The target was the flagellar secretion chaperone FliS from Campylobacterales.

Target sequence: MRQSAYNAYTQNQTGVYSPEKLIEMLYEGLLKFTSLAKRAIEMDDMEAKANYINRSTDIFIELLDSLSNDGSQMTAYLSGLYMHQIKSLAEANRKNSTQELDTIIHVVKVLLETWREETHVAAEVA

Starting nanobody, numbered sequentially along the chain: QVQLVESGGGLVQPGRSLRLSCAASGYDFPLYSKAWYRQAPGKQRELVASINVVGRTNYADSVKGRFTISRDNGKNTVYLQMNSLKPEDTAVYYCNVRRNSYWGQGTQVTVSS

The predicted pose of the binder on its target:
């Protein structure tokens, strides 16, 4: 059986938004705030940099907390990936460097695209 | 920015129930964990209950089975249902959003005969 990111998250109903939509919104927020952090570095705006890096870090922590505790390879992979991104955000902040942020943006774009495809397939089966 | 308004506190007898509400204003409400903390006189603020973005909850041992945290993303509100209240639950209860980034003003809960 193929492991997918869709199956790695707890699938509890959370009010108006489906769990799938909420995870998508988290990935979209990561793109937004990480891109704003990059712009803040380019503009030499240290206050905005710190704010947007903190927002991105908070979202990765939300994603970590949202992972199921099922012991799967996908869950372990995503957990390690998210923790690495948090370390990379801290490095970008310390070094005042956009290189790490570019990599994070790329990783999140792939996660978001994969997530959208997986949630589309799941809706069709249901 | 984000404002948090707690309500629902009061004076109640032991064994009774209260429901606390925390109304939030802010466009990012669904994207953040919510929590209730409490602080009794002379004590440090402690976590009571939390609920993450996908609905996973955690509770302090002292309240497990008696308290329930919930949220309504459509109303931008988080709730704390407190059943079987004890005098030890007497405290100011604070709503918290985004892992300690935003706090409400607190609502007093007093459990006394």
């Amino acid at each position: 059986m193929r492991q997918s990111a869709y199956n790695a998250y707890t699938q509890n109903q959370t009010g108006v938004y489906s769990p799938e939509k909420l995870i998508e919104m988290l990935y979209e927020g990561l793109l937004k705030f990480t891109s704003l952090a990059k712009r803040a570095i380019e503009m030499d705006d240290m206050e905005a940099k710190a704010n947007y890096i903190n927002r991105s870090t908070d979202i990765f922590i939300e994603l970590l907390d949202s992972l199921s505790n099922d012991g799967s390879q996908m869950t372990a992979y995503l957990s390690g990936l998210y923790m690495h991104q948090i370390k990379s955000l801290a490095e970008a902040n310390r070094k005042n460097s956009t290189q790490e942020l570019d990599t994070i943006i790329h990783v999140v774009k792939v996660l978001l695209e994969t997530w959208r495809e997986e949630t589309h397939v799941a809706a069709e089966v249901a | 920015q984000v404002q948090l308004v707690e309500s629902g506190g009061g004076l109640v007898q032991p064994g009774r129930s209260l429901r606390l509400s925390c109304a939030a204003s802010g466009y990012d409400f669904p994207l953040y964990s919510k929590a209730w903390y409490r602080q009794a006189p002379g004590k440090q603020r402690e976590l009571v209950a939390s609920i993450n973005v996908v609905g996973r909850t955690n509770y302090a041992d002292s309240v497990k089975g008696r308290f329930t945290i919930s949220r309504d993303n459509g109303k931008n509100t988080v709730y704390l249902q407190m059943n079987s209240l004890k005098p030890e639950d007497t405290a100011v209860y604070y709503c918290n959003v985004r892992r300690n980034s935003y706090w409400g003003q607190g609502t007093q809960v007093t459990v006394s005969s």

All structures and effects on binding reported here were computed, not measured in experiments.

## Trial 1: V54Y

V54Y, in the binder's CDR2, was predicted to diminish binding relative to the starting design. Neither version could be placed reliably on FliS, so the comparison was uncertain and contacts could not explain it. The starting design remained the running best.

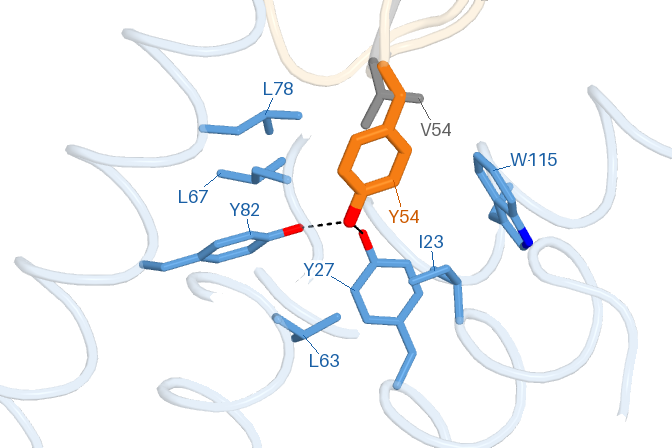
V54Y near target I23, Y27 and L67, with the old binder laid onto the new pose, the old side chain gray, the new one orange and target residues blue. The close-ups each come from a single predicted structure, whose polar contacts are dashed; some don't hold up in repeat predictions, and the text doesn't count them.

## Trial 2: V53W+R56S

The CDR2 pair V53W+R56S was predicted to be harmful and was not kept. It added a bulky ring and removed a positive charge, but the binding geometry was still uncertain and neither change could be blamed individually.

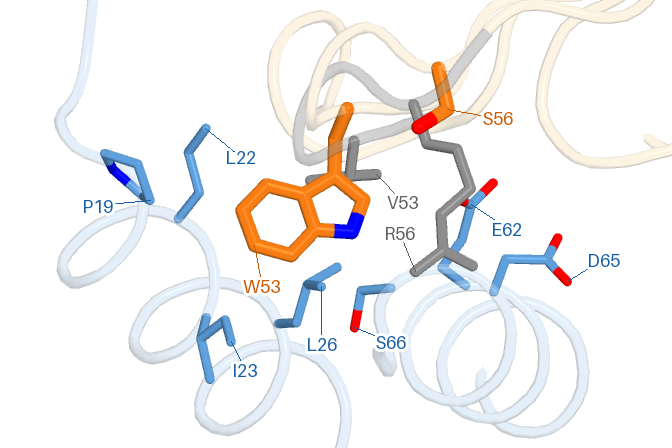
V53W+R56S with target L22, L26, E62 and D65.

## Trial 3: S33K

In CDR1, S33K was predicted to boost binding. A well-defined pose emerged, in which binder K33 formed a salt bridge with target D65 and a hydrogen bond to target E62 through its own backbone. The long, positive side chain probably anchored the loop to this acidic helix face. This design became the running best.

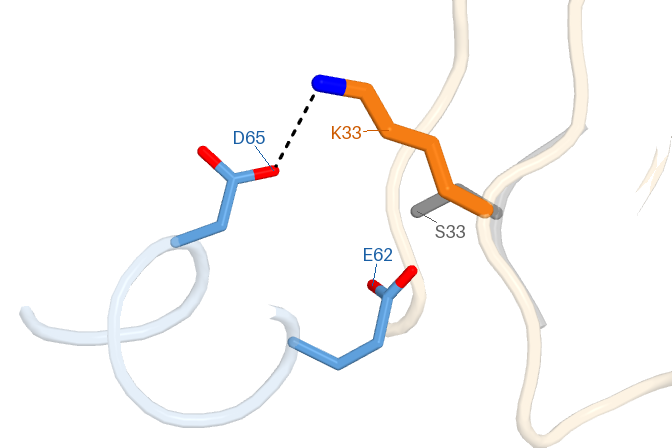
S33K with target E62 and D65.

## Trial 4: V53P

V53P was predicted to diminish binding sharply and was discarded. Binder V53 had rested against target L22 and E62, whereas the proline variant had no reliable placement. Proline restricts the backbone and lacks an amide hydrogen, so it may have distorted CDR2.

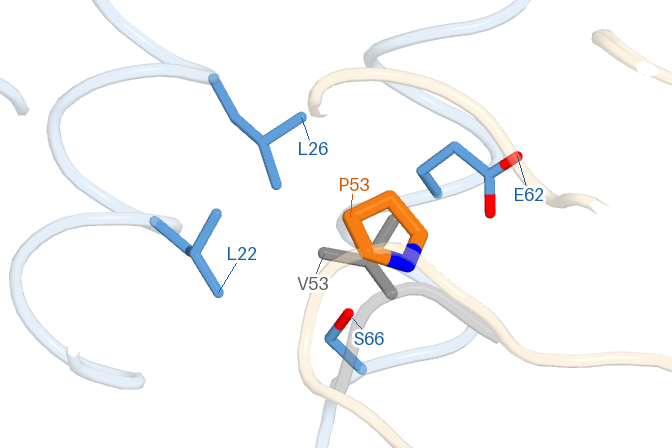
V53P with target L22, L26, E62 and S66.

## Trial 5: R98H

The CDR3 change R98H was predicted to be harmful. Binder R98 had lain against target R55 and D58, forming a salt bridge with the aspartate despite the like charge nearby. With the shorter, mostly neutral histidine, the pose became uncertain, perhaps because that bridge was gone. The running best was unchanged.

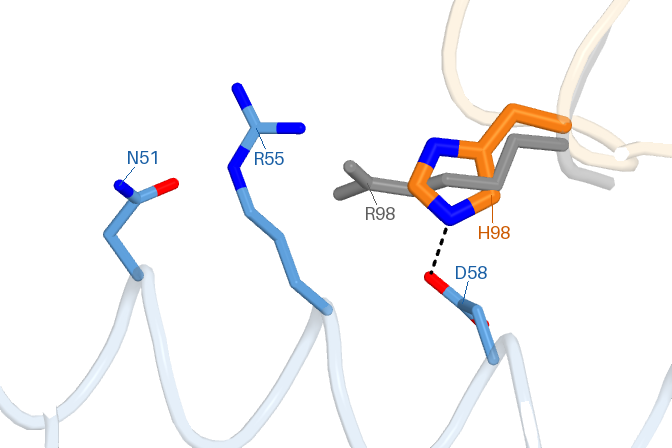
R98H with target N51, R55 and D58.

## Trial 6: Y32K+R98H

Together, Y32K+R98H were predicted to boost binding. In CDR1, Y32 had only grazed target R55 and E62, while K32 formed a salt bridge with target D58. Binder H98 left the vicinity of target R55 to lie against E62 and hydrogen-bond with it. Binder R99 moved its salt bridge from target E62 to D58, and binder K33 settled against target D65.

Since R98H alone had been unfavorable, K32 apparently made the difference, perhaps by taking over the pairing with D58. Y32K was not tried alone, so the histidine's own contribution remained unclear. Both changes were carried forward.

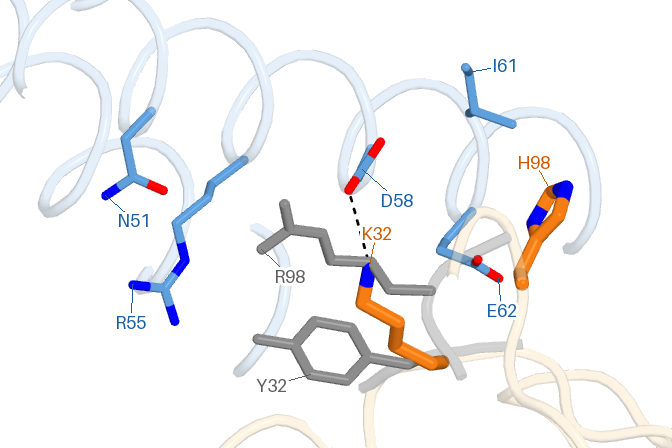
Y32K+R98H with target R55, D58, I61 and E62.

## Trial 7: R56T+R99K

R56T+R99K was predicted to diminish binding, and neither change was retained. Binder R56 had hydrogen-bonded to the backbone of target D65 and L67, but threonine made no lasting contact. In CDR3, K99 kept the salt bridge with target D58 and lost contact with I61, which binder H98 now touched. The bonds from binder K32 to target D58 and binder N52 to target D65 also disappeared. Losing arginine's reach at position 56 was a plausible cause, although the changes were not separated.

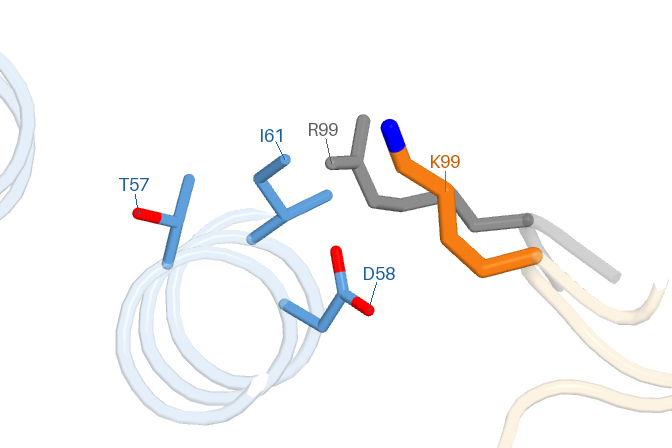
R99K with target T57, D58 and I61.

## Trial 8: V53M

A large loss of binding was predicted for V53M, which was dropped. Valine's fit against target L22 and E62 gave way to an uncertain pose. Methionine is also hydrophobic, so this result, together with that for proline, suggested that the site needed valine's compact, branched shape.

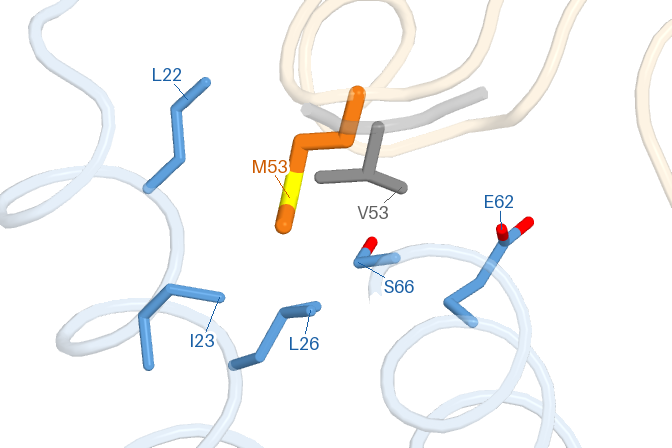
V53M with target L22, I23, L26 and E62.

## Trial 9: R99L

R99L was predicted to be harmless, with binding about level with the running best. Leucine still lay against target D58 and I61 but could not form arginine's salt bridge. The bonds from binder K32 to target D58 and binder N52 to target D65 were also lost. Nonpolar contact may have compensated, and a charge at position 99 appeared dispensable. The change was not adopted.

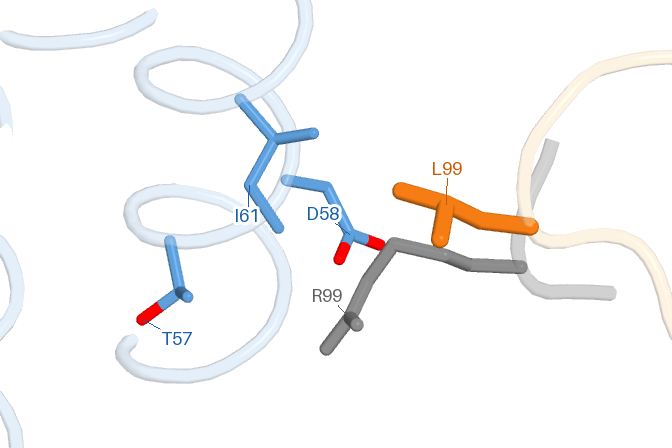
R99L with target T57, D58 and I61.

## Trial 10: R99F

R99F was predicted to be helpful and gave a new running best. Phenylalanine kept contact with target D58 and I61 and extended it to E62, although target D58 lost its salt bridges with binder positions 32 and 99. The broad ring probably covered I61 and the nonpolar stems of the neighboring acids more fully than arginine or leucine had.

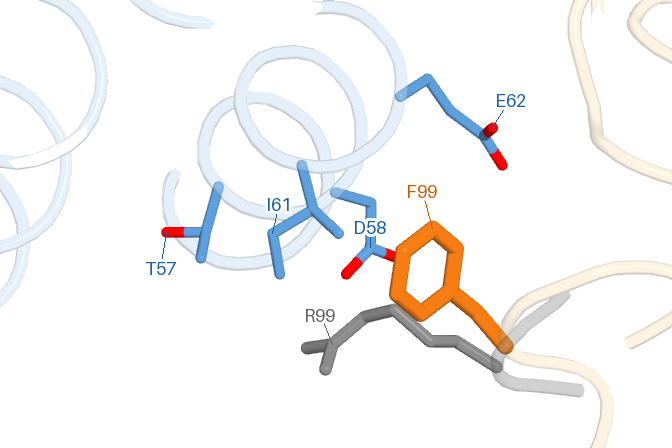
R99F with target D58, I61 and E62.

## Trial 11: L31G+K33H

The CDR1 pair L31G+K33H was predicted to be very harmful and was rejected. Binder L31 had nestled against target L22, M25 and L26, whereas glycine only brushed L22 and E62. Binder H33 kept the backbone hydrogen bond to target E62 but lost the salt bridge with D65.

The pose shifted, bringing binder F29, P30 and I51 against target L26, M25 and N12, respectively, and separating binder F99 from target D58. These new contacts apparently could not replace both a hydrophobic and a charged anchor, though the share of each change was unknown.

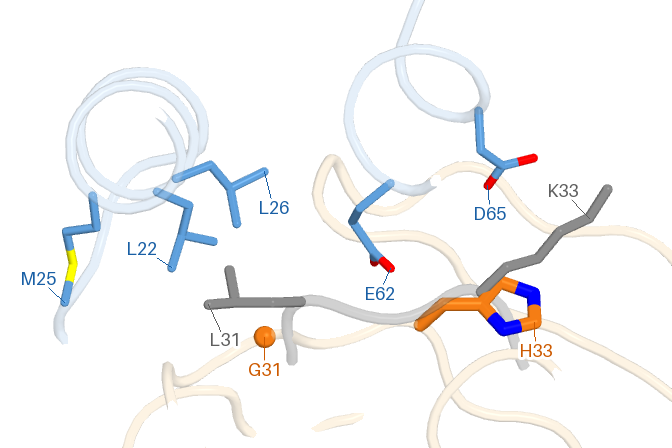
L31G+K33H with target L22, M25, L26, E62 and D65.

## Trial 12: K34H

K34H, in CDR1, was predicted to boost binding and joined the running best. Neither residue made a persistent contact with FliS, and the only contact difference was that binder L31 no longer touched target L22. The contacts therefore did not explain the gain, which may have come indirectly through loop conformation.

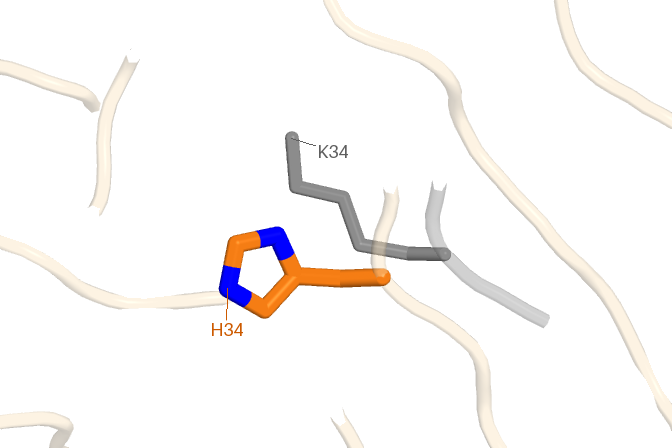
K34H, with no target residue close enough to be drawn.

## Trial 13: L31F

L31F was predicted to diminish binding greatly, so leucine stayed. Binder L31 had contacted target M25 and L26, while phenylalanine met L26, G29, F33 and I59 in a shifted pose. Binder D28 gained contact with target F33 and a salt bridge with target R55, and binder K32 touched target D58. However, binder N52 lost its hydrogen bonds to target D65, and binder V53 left target L22. The larger ring seemed to find its own site at the expense of CDR2's fit.

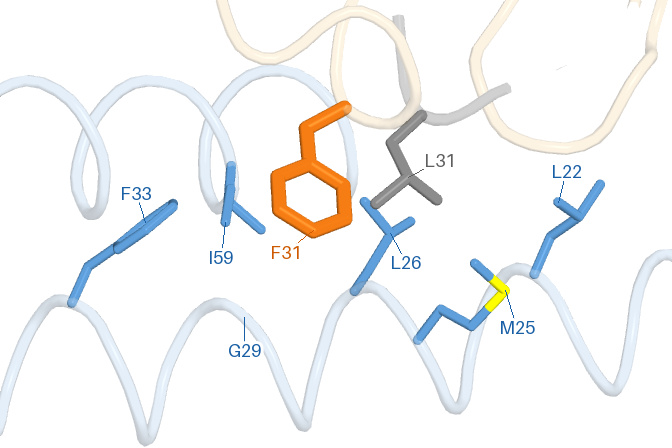
L31F with target M25, L26, G29, F33 and I59.

## Trial 14: V54I

Essentially no change in binding was predicted for V54I. Like valine, isoleucine sat against target P19, I23 and S66. This largely nonpolar patch seemed to accommodate the extra carbon without benefiting from it, and the running best kept valine.

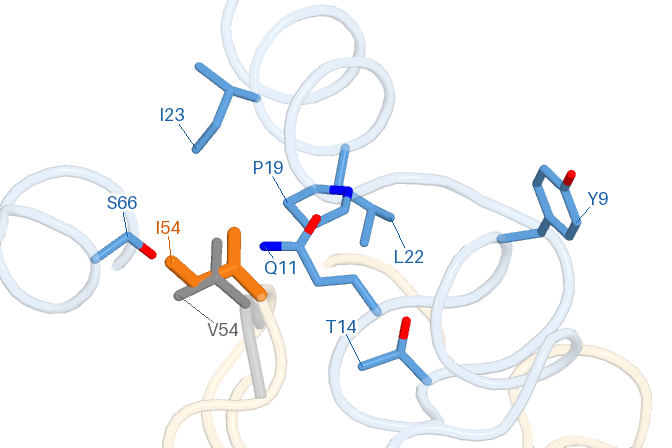
V54I with target P19, I23 and S66.

## Trial 15: K33I

K33I was predicted to be strongly harmful and was not kept. Lysine had supplied a salt bridge with target D65 and a backbone hydrogen bond to target E62, whereas isoleucine left the pose unresolved. Together with the serine and histidine variants, this suggested that the position needed a long, positively charged side chain.

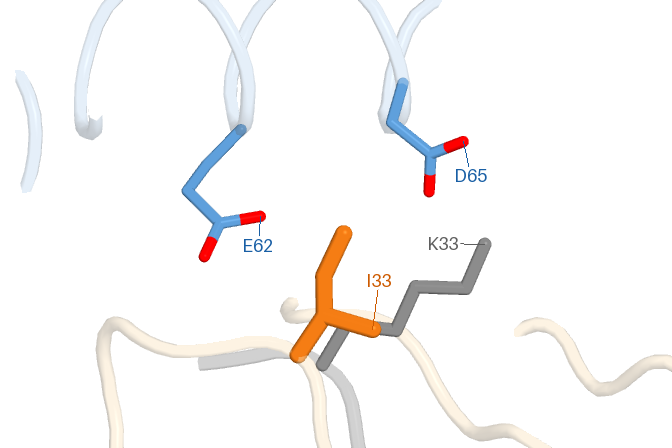
K33I with target E62 and D65.

## Trial 16: G55L

In CDR2, G55L was predicted to diminish binding substantially and was discarded. Neither residue held a steady contact with FliS. Binder L31 regained target L22, but binder V53 lost target E62. These small differences did not readily explain the loss, though glycine may have allowed a turn that leucine strained.

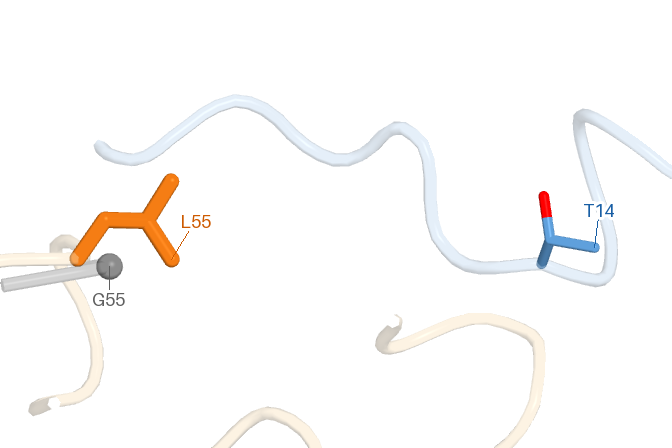
G55L with target T14.

## The resulting design and the target's preferences

The overall best design carried Y32K+S33K+K34H+R98H+R99F. It had a confidently modelled interface and was predicted to bind far better than the starting nanobody.

Final sequence: QVQLVESGGGLVQPGRSLRLSCAASGYDFPLKKHAWYRQAPGKQRELVASINVVGRTNYADSVKGRFTISRDNGKNTVYLQMNSLKPEDTAVYYCNVHFNSYWGQGTQVTVSS

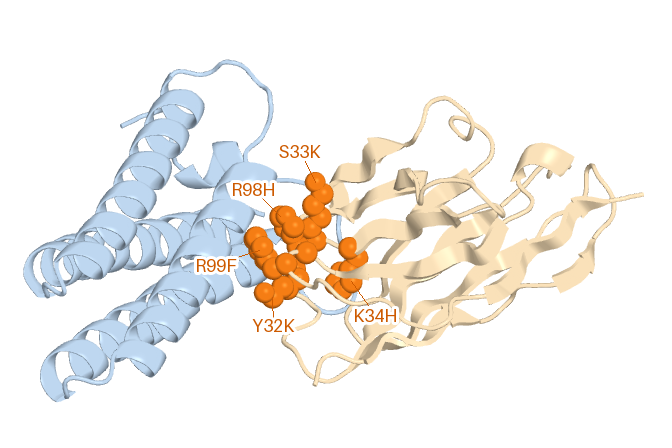
The whole final complex, with the target pale blue, the binder pale orange and side chains that differ from the start as orange spheres.

On the target's acidic helix face, the predictions favored a long, positive side chain at binder position 33 for D65, and an aromatic ring at 99 across D58, I61 and E62. Binder N52 hydrogen-bonded to target D65, and binder R56 to the backbone of target D65, S66 and L67. Binder H98 hydrogen-bonded to target E62 but was favored only alongside K32. Neither K32 nor the favored H34 held a steady target contact in the final model.

On the neighboring hydrophobic surface, the predictions favored modest aliphatic side chains: binder L31 for target M25 and L26, binder V53 for target L22 and E62, and valine or isoleucine at binder 54 for target P19, I23 and S66. Binder P30 added contact with target Y17.

The predictions disfavored a bulky ring at binder position 31, loss of the charge at 33, proline or methionine at 53, and leucine in place of glycine at 55. Less conclusively, they also argued against shortening binder L31 or R56.